# Designing a minibinder against the toxin HicA

The target was the toxin HicA from Sphingomonadaceae, possibly one domain of it: MNQITKTYAWLLENPRGTLSFRDFERLLTAFGFTHVRTVGSHRQYVHPRVQRPFPVQPDGKDAKRYQVREFLDMIAANRLEMED

The starting minibinder was: SSEAEERREDFLDMLDNGQEYFGELMDDFQEVLAAGGDPEELKIIAQALIDLEEMQEDSKKKYAIPSPDLEKLMEQIKEGIKIVQKAVRKAEN

Computed backbone of the complex, before any changes:
Amino acid sequence: MNQITKTYAWLLENPRGTLSFRDFERLLTAFGFTHVRTVGSHRQYVHPRVQRPFPVQPDGKDAKRYQVREFLDMIAANRLEMED
Amino acid sequence: SSEAEERREDFLDMLDNGQEYFGELMDDFQEVLAAGGDPEELKIIAQALIDLEEMQEDSKKKYAIPSPDLEKLMEQIKEGIKIVQKAVRKAEN
């Protein structure tokens, strides 16, 4: 199991856990999101199956917990899959 | 702790982030105007405001938590969209 798959499995088991922003961006990329621009402090990520950009920004070195949850909700709602 | 409490915490964090992002977008708008009003940069800001409004509308439905602060933010975003879109039209002429 590669590192990003292990990180995703951990996140599903620890939904309130602290995820680094670097790992959050790696997960976004692994699920097919692409960083297309930065507006203000927010990095805008797009996915072909998601209607609008997903803006994210770090909280220090960490991902914001509510944004990680929104990411997980988008995976479920849009049936996104890790790219291989 | 409880699922309801977690959902309320996520809602409040989302609202706080939305307020912060709106402020950043309007600050960026003023900086673009001061630098000469490049229409492509103004369009990016206008679209980000439109996206933010839609995110707040989705969050309102998703969380179903009555919030005067969320309603105030959504009205502020709508006004910001009007202001920036007017500037876009002016810059394109």
């Amino acid at each position: 199991m590669n590192q990003i798959t292990k990180t995703y499995a951990w996140l599903l088991e620890n939904p309130r856990g602290t995820l680094s922003f670097r790992d959050f961006e790696r997960l976004l990329t692994a699920f097919g999101f692409t960083h297309v621009r930065t507006v203000g402090s927010h990095r805008q990520y797009v996915h072909p199956r998601v209607q609008r950009p997903f803006p994210v920004q770090p909280d220090g070195k960490d991902a914001k917990r509510y944004q990680v949850r929104e990411f997980l909700d988008m995976i479920a709602a849009n049936r996104l899959e890790m790219e291989d | 702790s409880s699922e309801a409490e977690e959902r309320r915490e996520d809602f409040l964090d989302m609202l706080d982030n939305g307020q912060e992002y709106f402020g950043e977008l309007m600050d960026d708008f003023q900086e673009v105007l001061a630098a000469g009003g490049d229409p492509e940069e103004l369009k990016i800001i206008a679209q980000a405001l439109i996206d933010l409004e839609e995110m707040q509308e989705d969050s309102k439905k998703k969380y179903a938590i009555p919030s005067p602060d969320l309603e105030k933010l959504m009205e502020q975003i709508k006004e910001g969209i009007k202001i920036v879109q007017k500037a876009v039209r002016k810059a394109e002429n």

All structures and binding outcomes here were computed, and none was measured.

1. M14Y was predicted to weaken binding relative to the starting design and was dropped. Met14, in the binder's first helix, had packed against target Tyr66. Tyrosine kept that contact and reached target Glu70, but binder Glu9 lost its salt bridge to target Arg16. The rigid ring may have fitted less comfortably than flexible methionine.

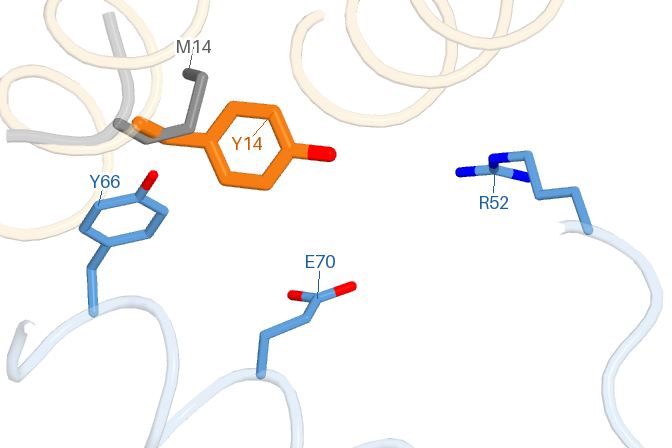
M14Y with target Arg52, Tyr66 and Glu70, showing the old side chain in gray, the new in orange and the target's residues in blue. Only one of the repeated predictions is pictured each time, with dashes for its possible hydrogen bonds; the text counts only contacts that most of the models share.

2. D58M came out behind in the prediction, so the starting design remained the running best. Asp58, in the binder's second helix, had formed a salt bridge with target loop residue Arg52, which methionine hardly reached. Other contacts shifted too, but the loss of a negative partner for the arginine was a likely cause.

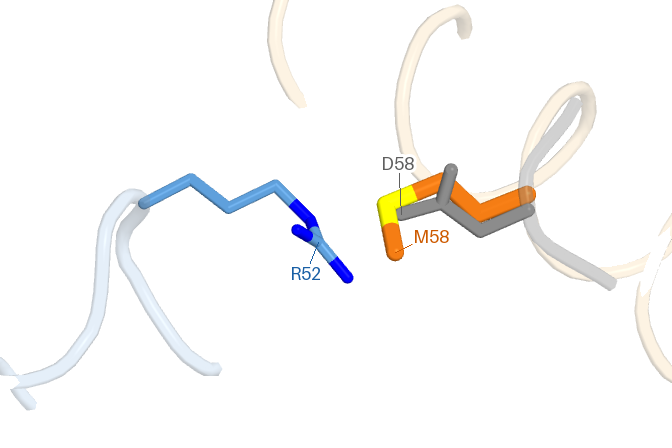
D58M with target Arg52.

3. N17D was predicted to strengthen binding and became the running best. Asn17, in the binder's first helix, had hydrogen-bonded to and packed against target Tyr66. Aspartate kept both interactions and added hydrogen bonds to target His42 and Gln67 and a salt bridge to Lys64. A negative charge of nearly the same shape apparently suited this cluster of hydrogen-bond donors.

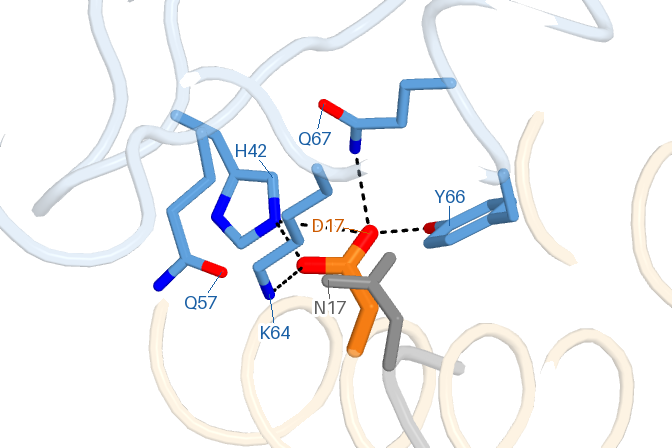
N17D with target His42, Gln57, Lys64, Tyr66 and Gln67.

4. D17Y/A48L was expected to hurt greatly and was discarded. No reliable binding arrangement emerged, so new contacts could not be read. Binder Ala48, in the second helix, had only grazed target Gln44, whereas Asp17 had held a polar network. A bulky ring at 17 was the likelier problem, though the pair left that unproven.

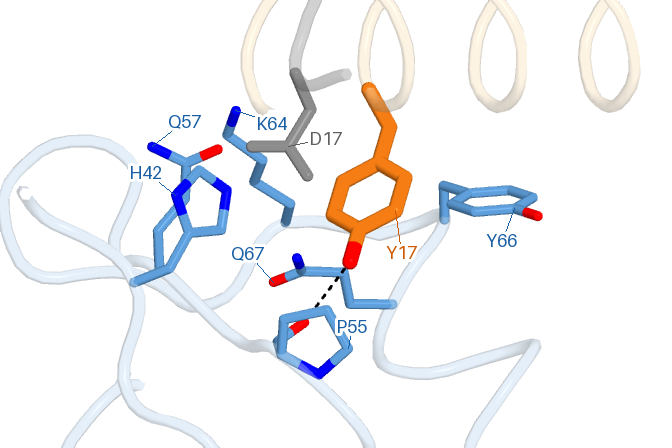
D17Y with target His42, Pro55, Gln57, Lys64, Tyr66 and Gln67.

5. D10E/E20D left predicted binding about the same and was not kept. In the binder's first helix, Glu10 preserved the aspartate's packing on target Tyr66 and salt bridge to Arg69, while Asp20 still hydrogen-bonded to target Gln57. Both sites seemed to tolerate a small change in length.

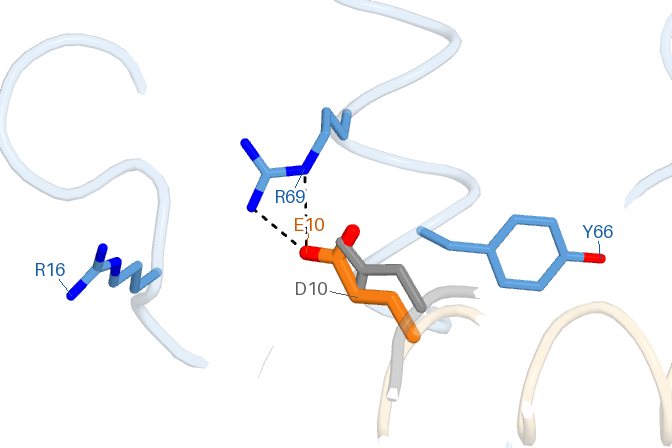
D10E with target Arg16, Tyr66 and Arg69.

6. With M14V/Y63L the modelled interaction got much weaker, and the running best stood. Binder Met14 had packed on target Tyr66, which binder Tyr63 only brushed, and the variant had no dependable placement. Short, branched valine may have lost reach or strained the helix, or Tyr63 may have supported the binder's fold.

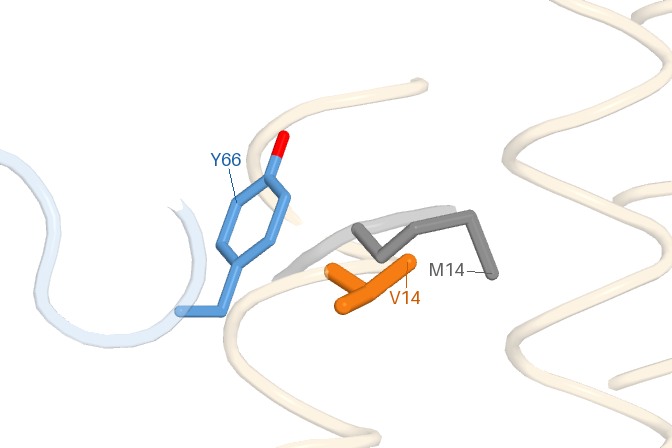
M14V with target Tyr66.

7. D13P/Q56M made little difference to the prediction and was set aside. Proline, in the binder's first helix, gave up most of Asp13's packing on target Tyr66, and binder position 56 had no lasting target contact before or after. Proline usually disrupts helices, so the contacts did not explain this tolerance.

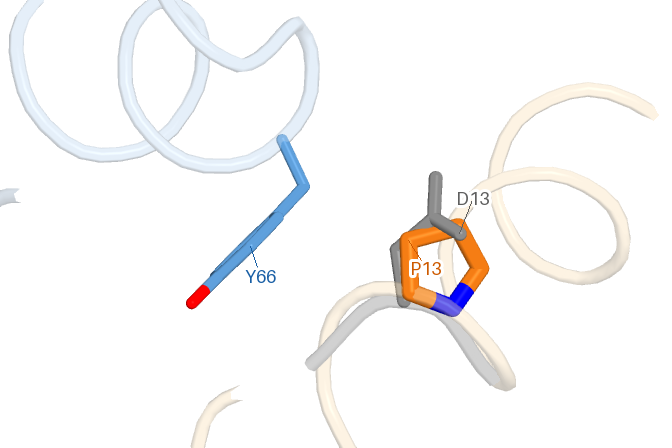
D13P with target Tyr66.

8. D17Q/E54W came out far behind in the prediction and was dropped. Binder Gln17 hydrogen-bonded to target Gln57 but lost aspartate's hydrogen bonds to His42, Tyr66 and Gln67 and its salt bridge to Lys64. Binder Trp54 packed on target Arg52 as glutamate had, but binder Met55 and Asp58 lost their hold on that arginine. Either disruption could have been responsible.

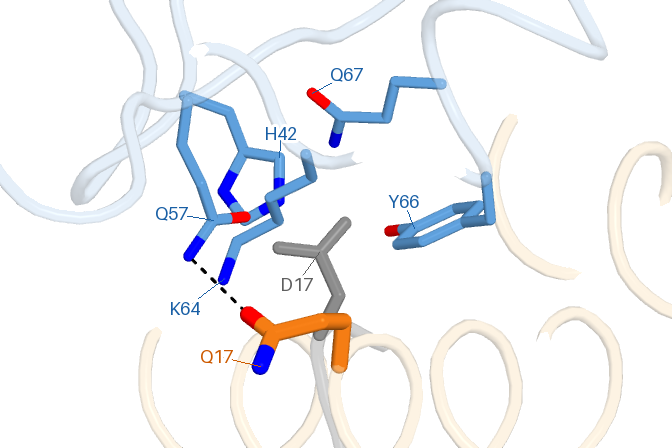
D17Q with target His42, Gln57, Lys64, Tyr66 and Gln67.

9. D13N/D58L was predicted to bind much more weakly and was not kept. Binder Asn13 still packed on target Tyr66, but Leu58 gave up the salt bridge to target Arg52, and binder Asp17 lost hydrogen bonds to target His42 and Gln67. Taken with D58M, this pointed to position 58, without clearing Asn13.

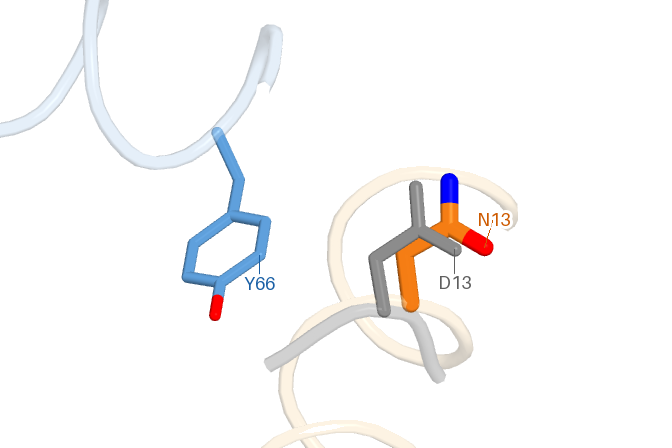
D13N with target Tyr66.

10. E24I/A48L was expected to hurt and was discarded. Glu24, in the binder's first helix, had hydrogen-bonded to target His42 and to the side chain and backbone of loop residue Ser41. Isoleucine, unable to make those bonds, packed on target Val39, while binder Leu48 packed on target Gln44. Binder Asp17 also lost hydrogen bonds. The new packing probably could not replace the polar contacts.

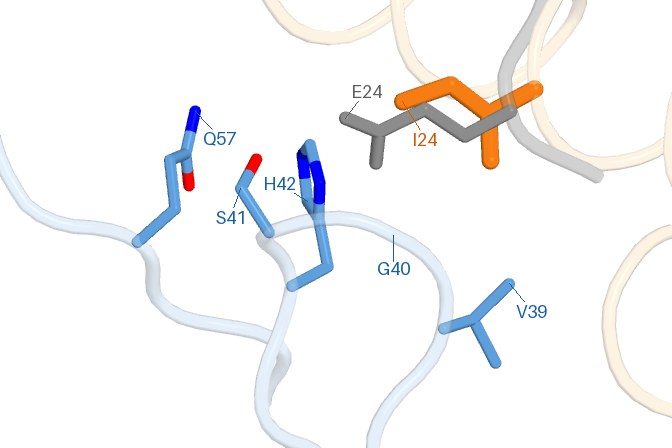
E24I with target Val39, Gly40, Ser41, His42 and Gln57.

11. A48S/Y63K was predicted to weaken binding sharply, leaving the running best unchanged. The binder shifted on the target: its Ser48 grazed target Pro55 instead of Gln44, and Lys63 lost tyrosine's faint contact with target Tyr66. Such marginal contacts explained little. Both variants that replaced Tyr63 fared very poorly, suggesting a structural role, although neither changed it alone.

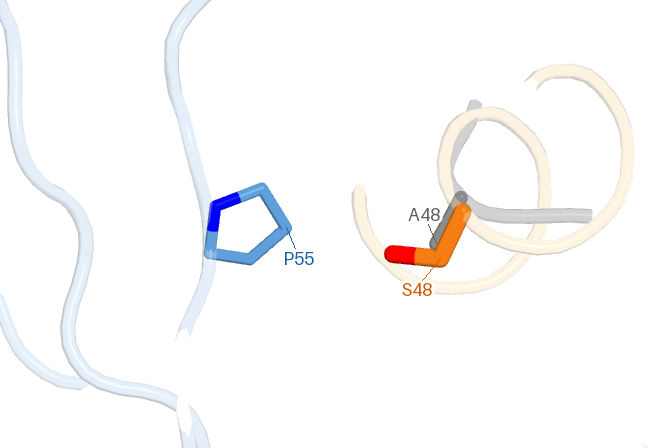
A48S with target Pro55, with the old binder laid onto the new pose.

12. The modelled interaction got weaker with Y21F/D51E, which was dropped. Without the hydroxyl, Phe21 in the binder's first helix lost the hydrogen bond to target Gln44; it also left Pro55 but still packed on Val39 and His42. Binder position 51 traded packing on target Arg52 for contact with Pro53 and a salt bridge to Arg37. Either change may have carried the cost.

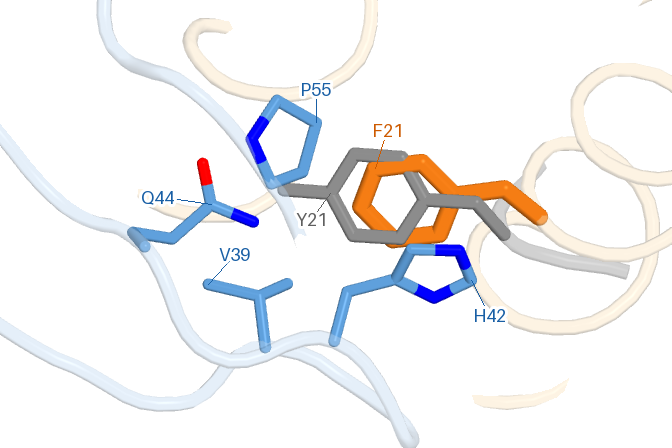
Y21F with target Val39, His42, Gln44 and Pro55.

13. D10Y came out about level in the prediction and was not adopted. The binder lost this position's salt bridge to target Arg69, but the ring packed against Arg65, Tyr66 and Arg69 on the target's helix. Broader packing plausibly made up for the missing charge.

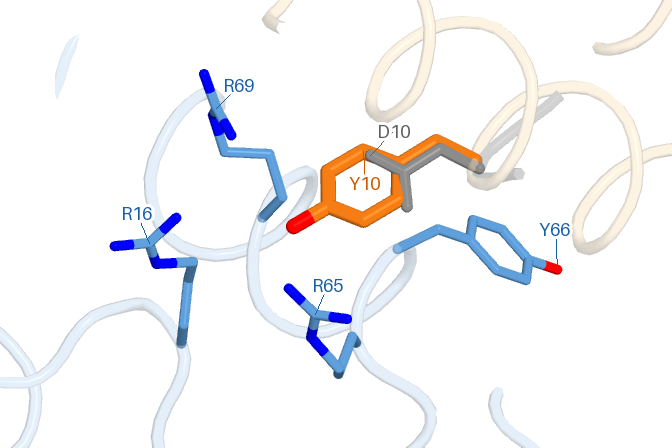
D10Y with target Arg16, Arg65, Tyr66 and Arg69.

14. E6A/D17N was predicted to bind about as well as the running best and was not kept. Binder Ala6 lost glutamate's salt bridge to target Arg16. Binder Asn17 kept hydrogen bonds to target His42 and Tyr66 but lost the links to Gln67 and Lys64. The contacts did not explain the tie, which suggested that aspartate's advantage at 17 was limited or depended on context.

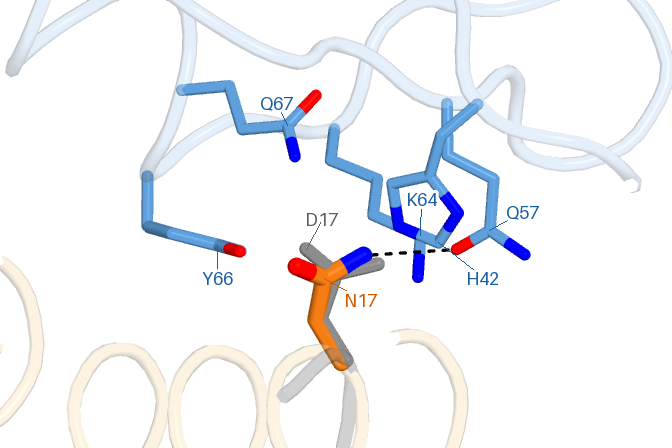
D17N with target His42, Gln57, Lys64, Tyr66 and Gln67.

15. D13S/N93Q was expected to help and became the running best. Binder Ser13 packed on target Tyr66 as aspartate had, and binder Glu6 gained packing on target Arg65. Position 93, at the binder's tail, made no steady contact either way. A smaller side chain may have sat more easily against Tyr66, but neither mutation was tested alone.

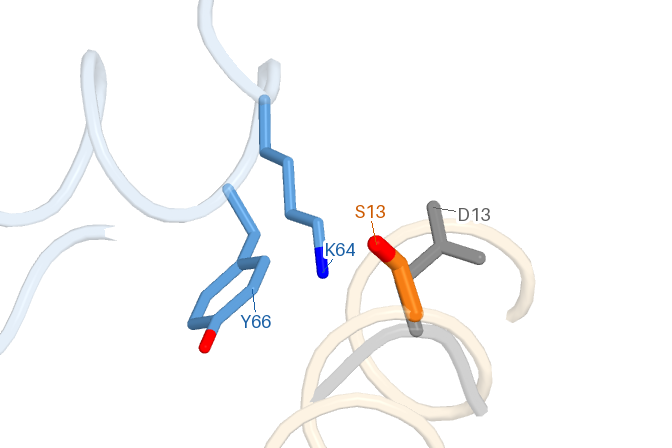
D13S with target Lys64 and Tyr66.

16. D28H was predicted to bind more tightly and was carried forward. Asp28, in the binder's first helix, had scarcely reached target strand residue Val39. Histidine packed against it, although binder Tyr21 lost its own contact there. A largely neutral ring probably covered this hydrophobic side chain better than a short, charged group.

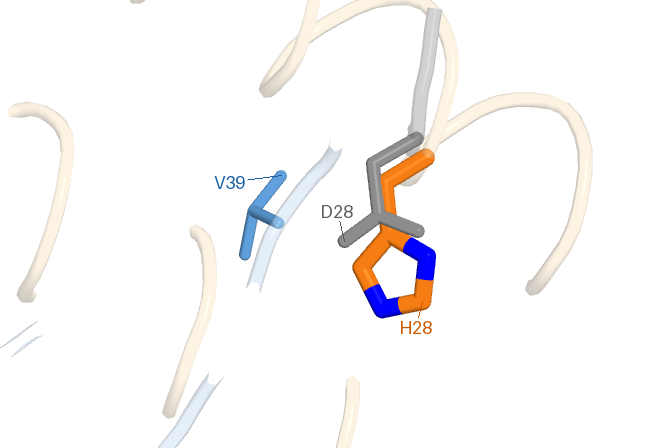
D28H with target Val39.

The best design overall carried D13S/N17D/D28H/N93Q and came out far ahead of the start in the prediction, with a confidently modelled interface: SSEAEERREDFLSMLDDGQEYFGELMDHFQEVLAAGGDPEELKIIAQALIDLEEMQEDSKKKYAIPSPDLEKLMEQIKEGIKIVQKAVRKAEQ

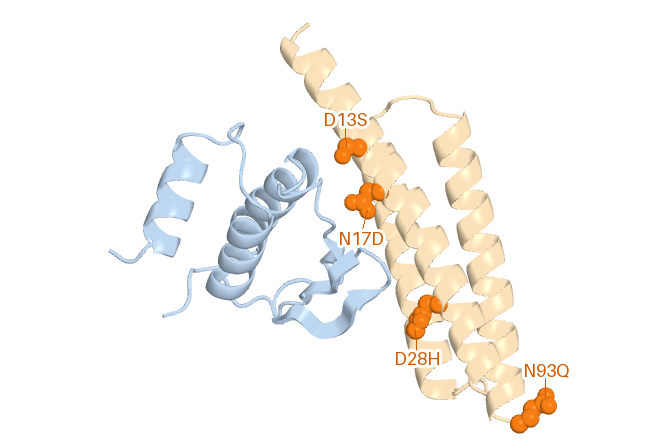
The final complex, with the target in pale blue, the binder in pale orange and side chains that differ from the start as orange spheres.

The predictions favored a first binder helix that paired polar contacts with close packing. Position 17 did best with a short polar side chain, preferably aspartate, among target His42, Lys64, Tyr66 and Gln67. Binder Glu24 supplied hydrogen bonds to target Ser41 and His42. For packing, the favored binder residues were Ser13 and Met14 against target Tyr66, Tyr21 against His42 and Pro55, and Leu25 and His28 against Val39. Binder Glu6, Glu9 and Asp10 met the target's Arg16, Arg65 and Arg69 patch, though positions 6 and 10 tolerated losing their charge.

On the second helix, the predictions favored binder Asp58 paired with target Arg52, with Asp51, Glu54 and Met55 packed around that arginine, while binder Lys62 bridged to target Asp73. They disfavored hydrophobic residues at binder position 58 and tyrosine at 14. Less certainly, because the evidence came from paired mutations, they argued against longer side chains at 17, valine at 14, isoleucine at 24, and replacing binder Tyr21 or Tyr63.